Binder design against a bacterial pentapeptide repeat-containing protein

The target is a pentapeptide repeat-containing protein from bacteria.

Target sequence: MTDPRAAPTETRQLDPLAKDITGGRFTLFDLYRASVTSGGGAVIEGRTFTDCTIEGPALMLVLEGTHFEGVNFGPTGGDMRGMLFRSLNGKTAIGAIPVRDCTFRNCQFFSLGITGADQLLNALVEQVRTVD

Starting minibinder sequence: NKKKELKRKLRNLAEDVYFFLIHFEEFIDTEKYPEVYKKFLSDQKKADKKSKKILEDEKVSLKKIEKLIKELEEVVEEQKEIIKELAKLQ

Computed backbone of the complex, before any changes:
Amino acid sequence: MTDPRAAPTETRQLDPLAKDITGGRFTLFDLYRASVTSGGGAVIEGRTFTDCTIEGPALMLVLEGTHFEGVNFGPTGGDMRGMLFRSLNGKTAIGAIPVRDCTFRNCQFFSLGITGADQLLNALVEQVRTVD
Amino acid sequence: NKKKELKRKLRNLAEDVYFFLIHFEEFIDTEKYPEVYKKFLSDQKKADKKSKKILEDEKVSLKKIEKLIKELEEVVEEQKEIIKELAKLQ
């Protein structure tokens, strides 16, 4: 059964609580703010984003269970380390938008930094190189 | 394994209590609601302490984990509702 609301053709506004979001272009902050103020969870959680264009300026904090499958991080010149961030205290990423148990599939990111555990950051660097 | 699954759920709830405190600071005027903010601070401190104790205990019972999960679910639900309501007033 195909969910007719998976595409944004019936409304002008992204559903901030939708579990599956396909297509569209939106800022990560708008999704986050709308989710929190609409009674959503503490983090962006349990979502699948497919073929979306997701914009900053923002820093995404990647928590447990979040995966990136075929994500384009924008123009990096082949070196995405400029979009990866690690806190100098090794413990926190103040001001970041937390994302848990989400899958980003075939998405394009613009002006969006990524932070998280070193294991995640290392995996992202390796994933980008193998996509070439 | 059920214990690992419950511990992950507990960890996520403790994180949620922390992030709802952050949401309060981000989206609500803490000076306008100082008593509510103080409760969020206290709830985060308690959740962090209790969850760390249970998560570090390899021999903890499933029942003890489930009891704290239910406690934190109530805290998170209250936090969520408070932020939703106060955000409307701004």

All structures and binding outcomes here are computed, not measured.

1. Introducing R8→E and E15→Y into the binder's first helix is predicted to lower binding sharply. In the starting design, R8 forms salt bridges with target E64 and D101, and E15 forms one with target R100. The swaps reverse one charge and remove the other, which may explain why the candidate has no reliable placement. The starting design stays.

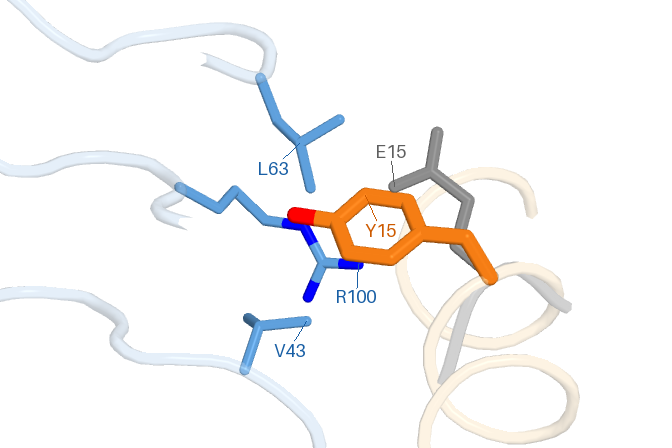
E15→Y overlaid on the starting pose near target V43, L63 and R100, with the old side chain gray, the new one orange and target residues blue. Here and below, any dashes link polar atoms that lie close in one sampled model; a bond that most other predictions lack is treated as absent in the text.

2. From what the model says, pairing D16→Q with F19→I likely diminishes binding greatly. Glutamine lacks the charge that links D16 to target R100, and isoleucine lacks the ring that F19 rests against target A42, V43 and P98. Either loss could matter, and no dependable complex emerges.

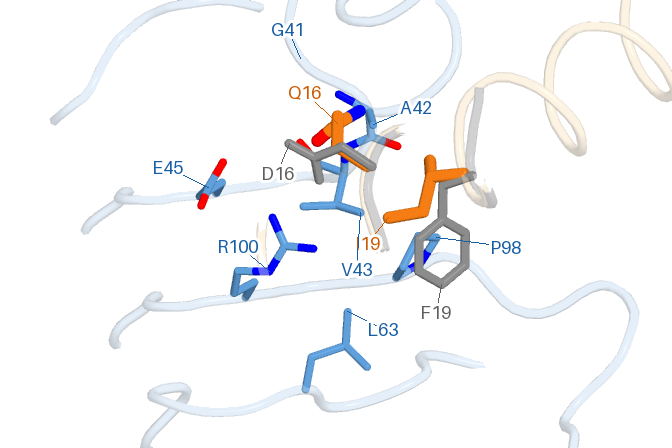
D16→Q and F19→I overlaid on the starting pose near target A42, V43, P98 and R100.

3. The candidate with D16→G and F20→V behaves in the model as a severely compromised binder, with no clear docking position. It gives up the charge facing target R100 and the ring covering target G41 and A42. Glycine and valine also favor helices poorly, so the first helix itself may suffer.

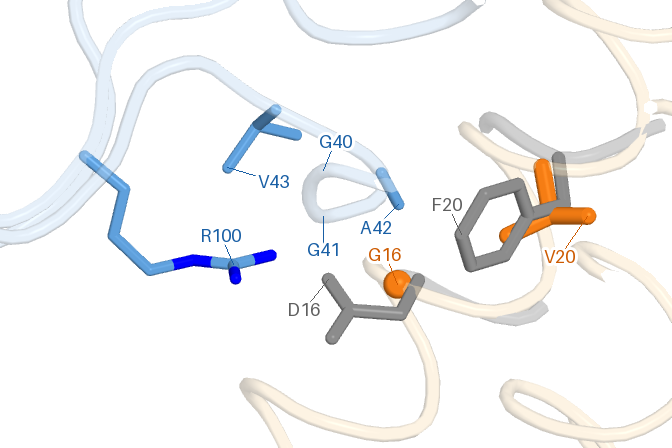
D16→G and F20→V overlaid on the starting pose near target G41, A42 and R100.

4. Versus the best design so far, the candidate with R8→N and F27→S is predicted to bind far worse. F27 lies against F29, Y32, R33 and V36 on a target helix, a surface that small, polar serine probably cannot cover. Asparagine also removes the charge at binder position 8. The new contacts are too uncertain to read.

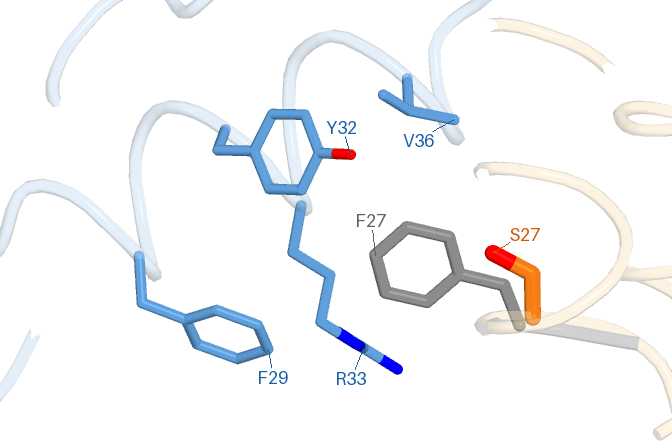
F27→S overlaid on the starting pose near target F29, Y32, R33 and V36.

5. Once R8→K and F27→M are introduced, the design becomes a much weaker binder in the model and has no trustworthy pose. Lysine keeps the positive charge and methionine stays hydrophobic, so side-chain shape may matter beside target E64, the target helix, or both.

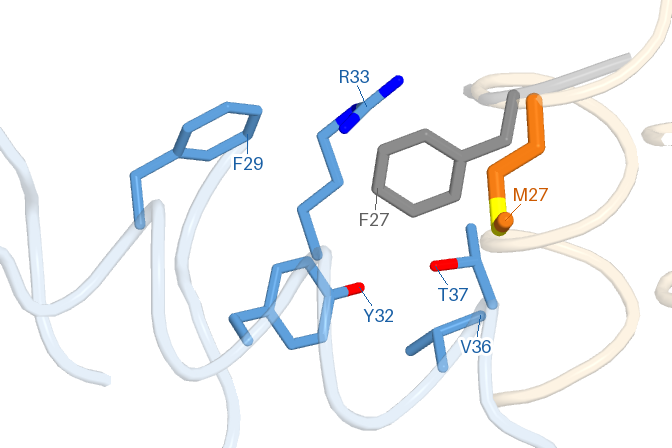
F27→M overlaid on the starting pose near target F29, Y32, R33 and V36.

6. For the candidate with R8→E and F19→Y, predicted affinity falls steeply, and no convincing complex forms. Tyrosine adds only a hydroxyl to the ring beside target V43 and P98, whereas glutamate would face the acidic target residues E64 and D101. Repulsion is a plausible cause, though neither swap is tested alone.

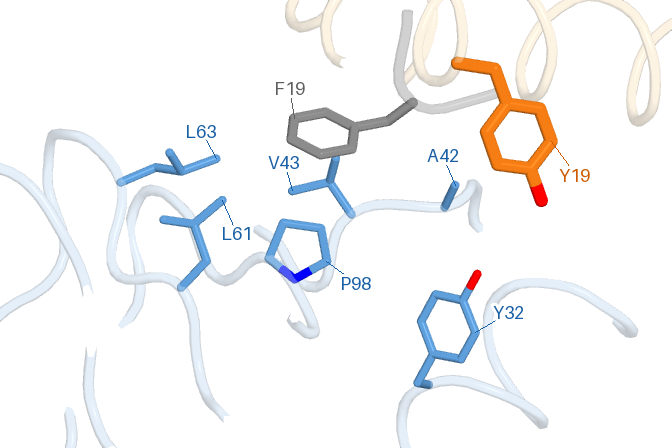
F19→Y beside target A42, V43, L61, L63 and P98.

7. Introducing E15→D and F27→L is expected to lower binding. The shorter aspartate only grazes target R100, losing the salt bridge. Leucine holds target R33 and V36 but misses F29 and Y32, which the ring reaches. Both losses may contribute, and the starting design remains the best design so far.

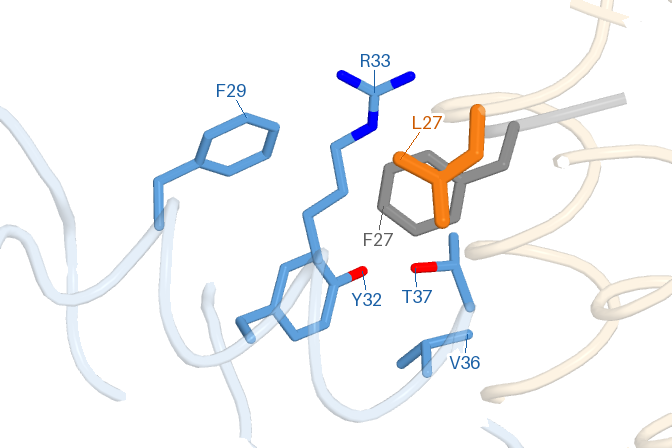
F27→L beside target F29, Y32, R33 and V36.

8. According to the model, combining F19→Y with H23→A likely enhances binding. Y19 retains target A42, V43 and P98 and adds L63. A23 keeps only target V36, giving up histidine's packing and hydrogen bonds with target Y32 and A42, and binder D16 also leaves A42. A smaller residue at 23 may let the ring at 19 settle better. Both swaps carry forward.

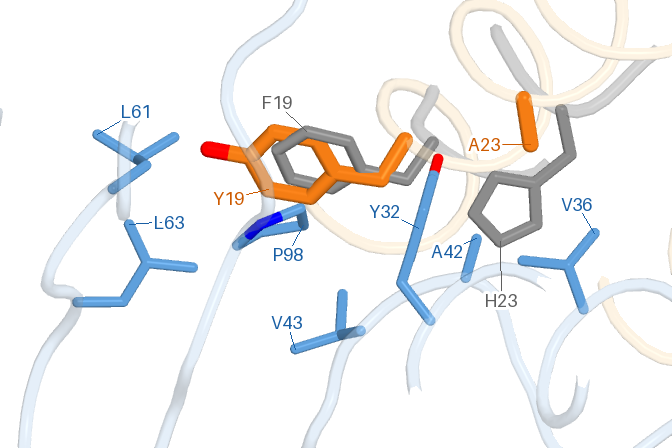
F19→Y and H23→A beside target Y32, V36, A42, V43, L63 and P98.

9. The candidate with R8→L and N12→A is modelled as a compromised binder relative to candidate 8. Leucine loses the salt bridges to target E64 and D101 and finds no lasting partner, while alanine only brushes target R100, against which N12 rests. Thinner contact with this charged patch probably explains the decline.

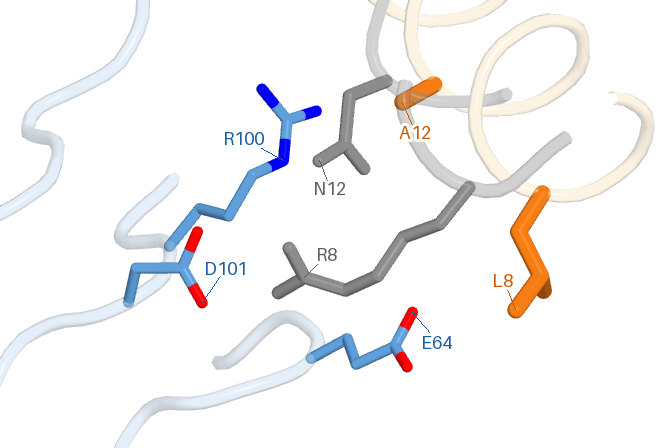
R8→L and N12→A beside target E64, R100 and D101.

10. Against the best design so far, the candidate with R8→N and A23→L binds far worse in the model, which cannot place it reliably. Asparagine cannot replace arginine's salt bridges, and leucine may crowd the spot where A23 meets target V36. Candidate 8 stays.

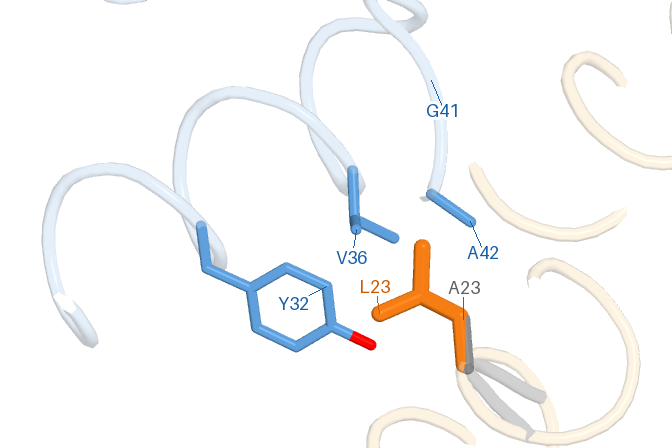
A23→L overlaid on the earlier pose near target Y32, V36, G41 and A42.

11. With F20→E and F27→L introduced, the design becomes a tighter predicted binder. E20 still lies against target G41 and A42 and adds a hydrogen bond to the A42 backbone. L27 keeps target R33 and V36 but loses F29 and Y32, while binder K80 moves from target G39 to G40 and G41. Since F27→L also appears in candidate 7, the new hydrogen bond is a tempting explanation, but it is not isolated. Both swaps carry forward.

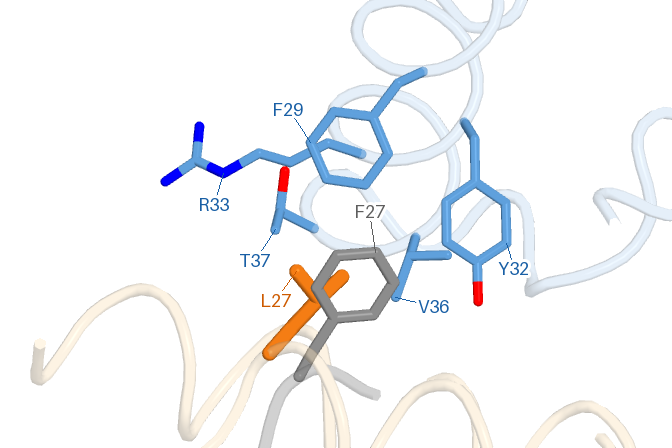
F27→L beside target F29, Y32, R33, V36 and T37.

12. For the candidate with R8→L and Y19→F, computed affinity stays about level with candidate 11. Either ring contacts target V43, L61, L63 and P98, suggesting that the hydroxyl is dispensable here. L8 loses the salt bridge to target E64, perhaps offset by a new backbone hydrogen bond between binder N12 and target R100. Neither swap is kept.

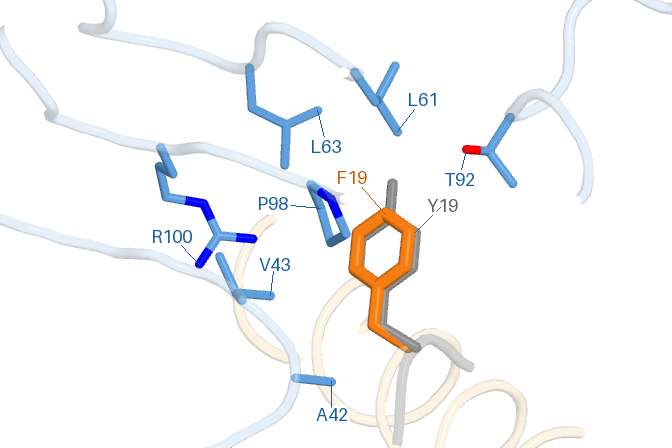
Y19→F beside target V43, L61, L63 and P98.

13. Introducing A23→L and, in the third helix, K84→E is predicted to lower binding greatly. L23 touches target Y32 and A42 as well as V36, but the binder shifts: its L27 leaves target R33 and V36, and its A87 leaves target T37. E84 only skims target S38 and G39, where lysine sits closely. As in candidate 10, bulk at 23 may prevent proper seating.

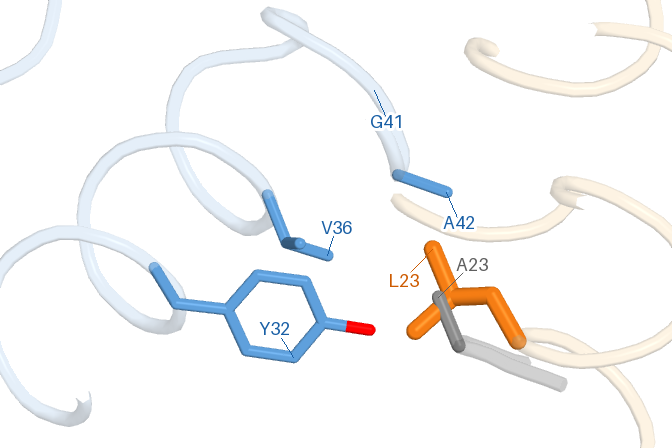
A23→L beside target Y32, V36, G41 and A42.

14. The model suggests that D16→V together with I83→Y likely diminishes binding. Valine loses the salt bridge to target R100 and hardly reaches the surface. Y83 turns a glancing contact with target V36 into a firm one, while binder A23 loses V36. Binder L27 and K80 regain target F29 and G39, respectively, but these gains apparently do not cover the losses.

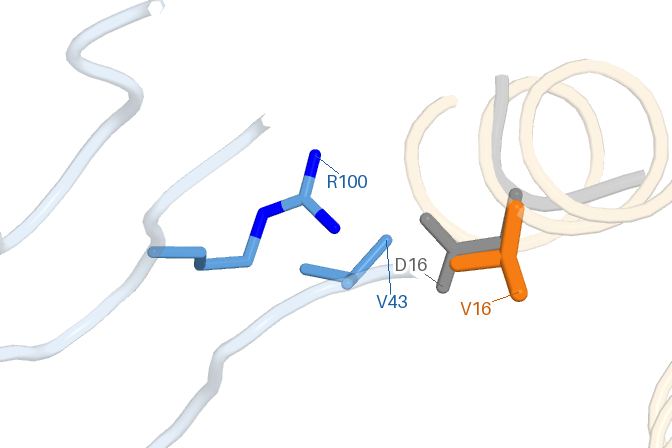
D16→V beside target V43 and R100.

15. The candidate with E20→Y and K80→D behaves as a much poorer binder in the prediction. Y20 covers target G41 and A42 but lacks the backbone hydrogen bond, and short D80 scarcely reaches the glycine loop that K80 lies along. Both swaps seem to loosen the hold on this loop, even though binder R8 regains its salt bridge to target D101.

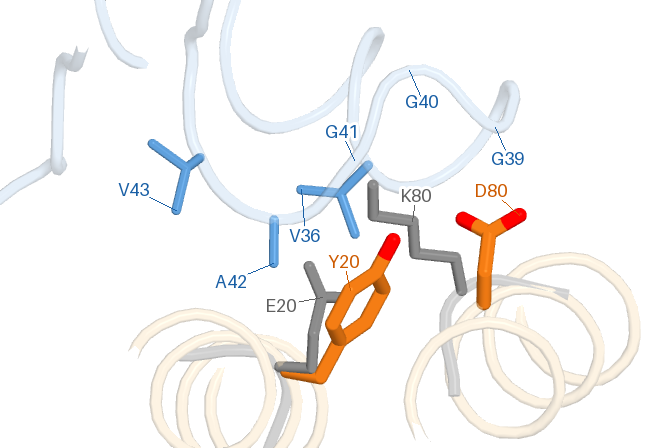
E20→Y and K80→D beside target G39, G40, G41 and A42.

16. Compared with the best design so far, the candidate with E26→W and K84→N is expected to bind far worse. W26 touches target Y32 and G95 but loses glutamate's hydrogen bond to Y32. N84 keeps target G39 and loses S38. Added bulk may be a poor exchange for that polar bond and lysine's reach.

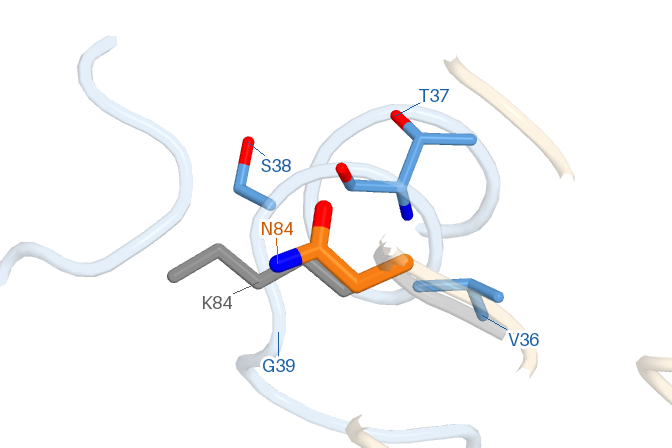
K84→N beside target T37, S38 and G39.

17. Once Y18→N and E26→M are introduced, predicted binding becomes much weaker. N18 makes no stable contact, whereas Y18 rests on target T92. The binder adopts a different pose, with M26 leaving target Y32 for F68, F73, M80, I114 and L124. The original pair may help hold the binder in register. Candidate 11 stays.

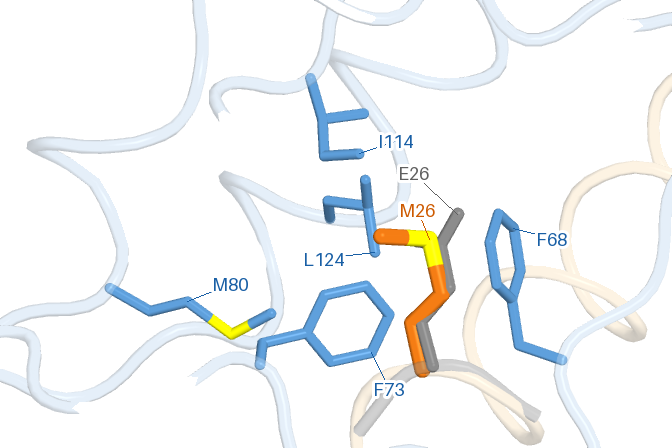
E26→M near target F68, F73, M80, I114 and L124, with the earlier binder overlaid on this candidate's pose.

18. For the candidate with R8→E and A23→S, predicted affinity falls. Serine preserves alanine's contact with target V36, but E8 puts a negative charge beside target E64 in place of a salt bridge. Repulsion is the likelier cause, although a cost from serine cannot be excluded.

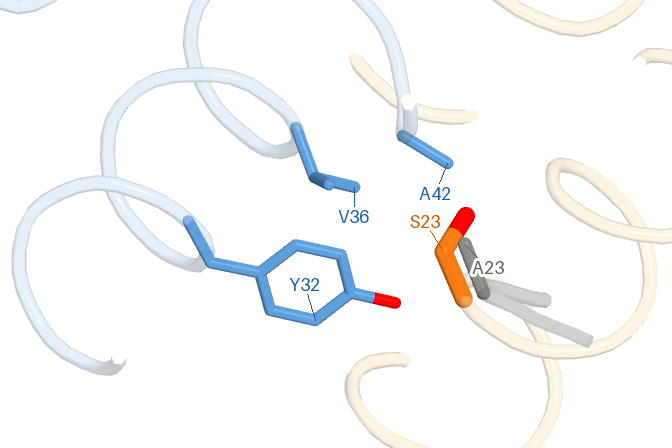
A23→S beside target Y32, V36 and A42.

The best design overall is candidate 11, which carries F19→Y, F20→E, H23→A and F27→L and is predicted to bind far better than the start.

Final sequence: NKKKELKRKLRNLAEDVYYELIAFEELIDTEKYPEVYKKFLSDQKKADKKSKKILEDEKVSLKKIEKLIKELEEVVEEQKEIIKELAKLQ

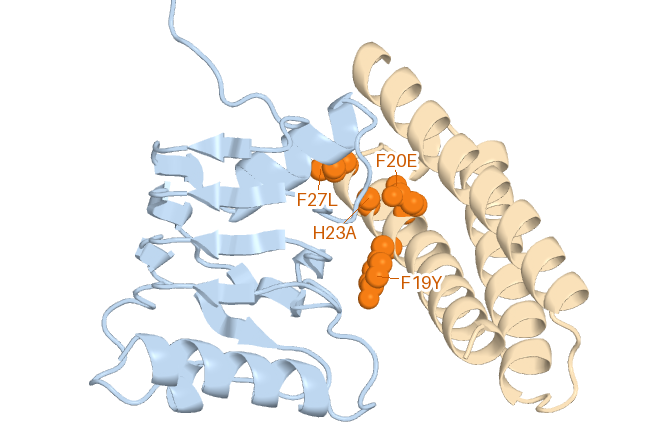
The whole final complex, with the target pale blue, the binder pale orange and side chains that differ from the start as orange spheres.

The predictions favor an interface carried mainly by the binder's first helix, although paired swaps make each preference an inference. Position 19 suits an aromatic ring, tyrosine or phenylalanine, against target V43, L61, L63 and P98. Position 20 suits a glutamate that bonds to the target A42 backbone, 23 a small residue beside target V36, and 27 a hydrophobic one such as leucine against target R33 and V36.

Around this center, the predictions favor keeping binder N12 and acidic D16 at target R100, Y18 at target T92, and E26 bonded to target Y32. In the third helix, they favor the long lysines K80 and K84 along target S38 to G41. Binder R8 complements target E64, though leucine is tolerated there in one setting. They disfavor acidic residues at binder positions 8, 80 and 84, leucine at 23, and giving up the polar bonds at 16, 20 and 26 for hydrophobic contact.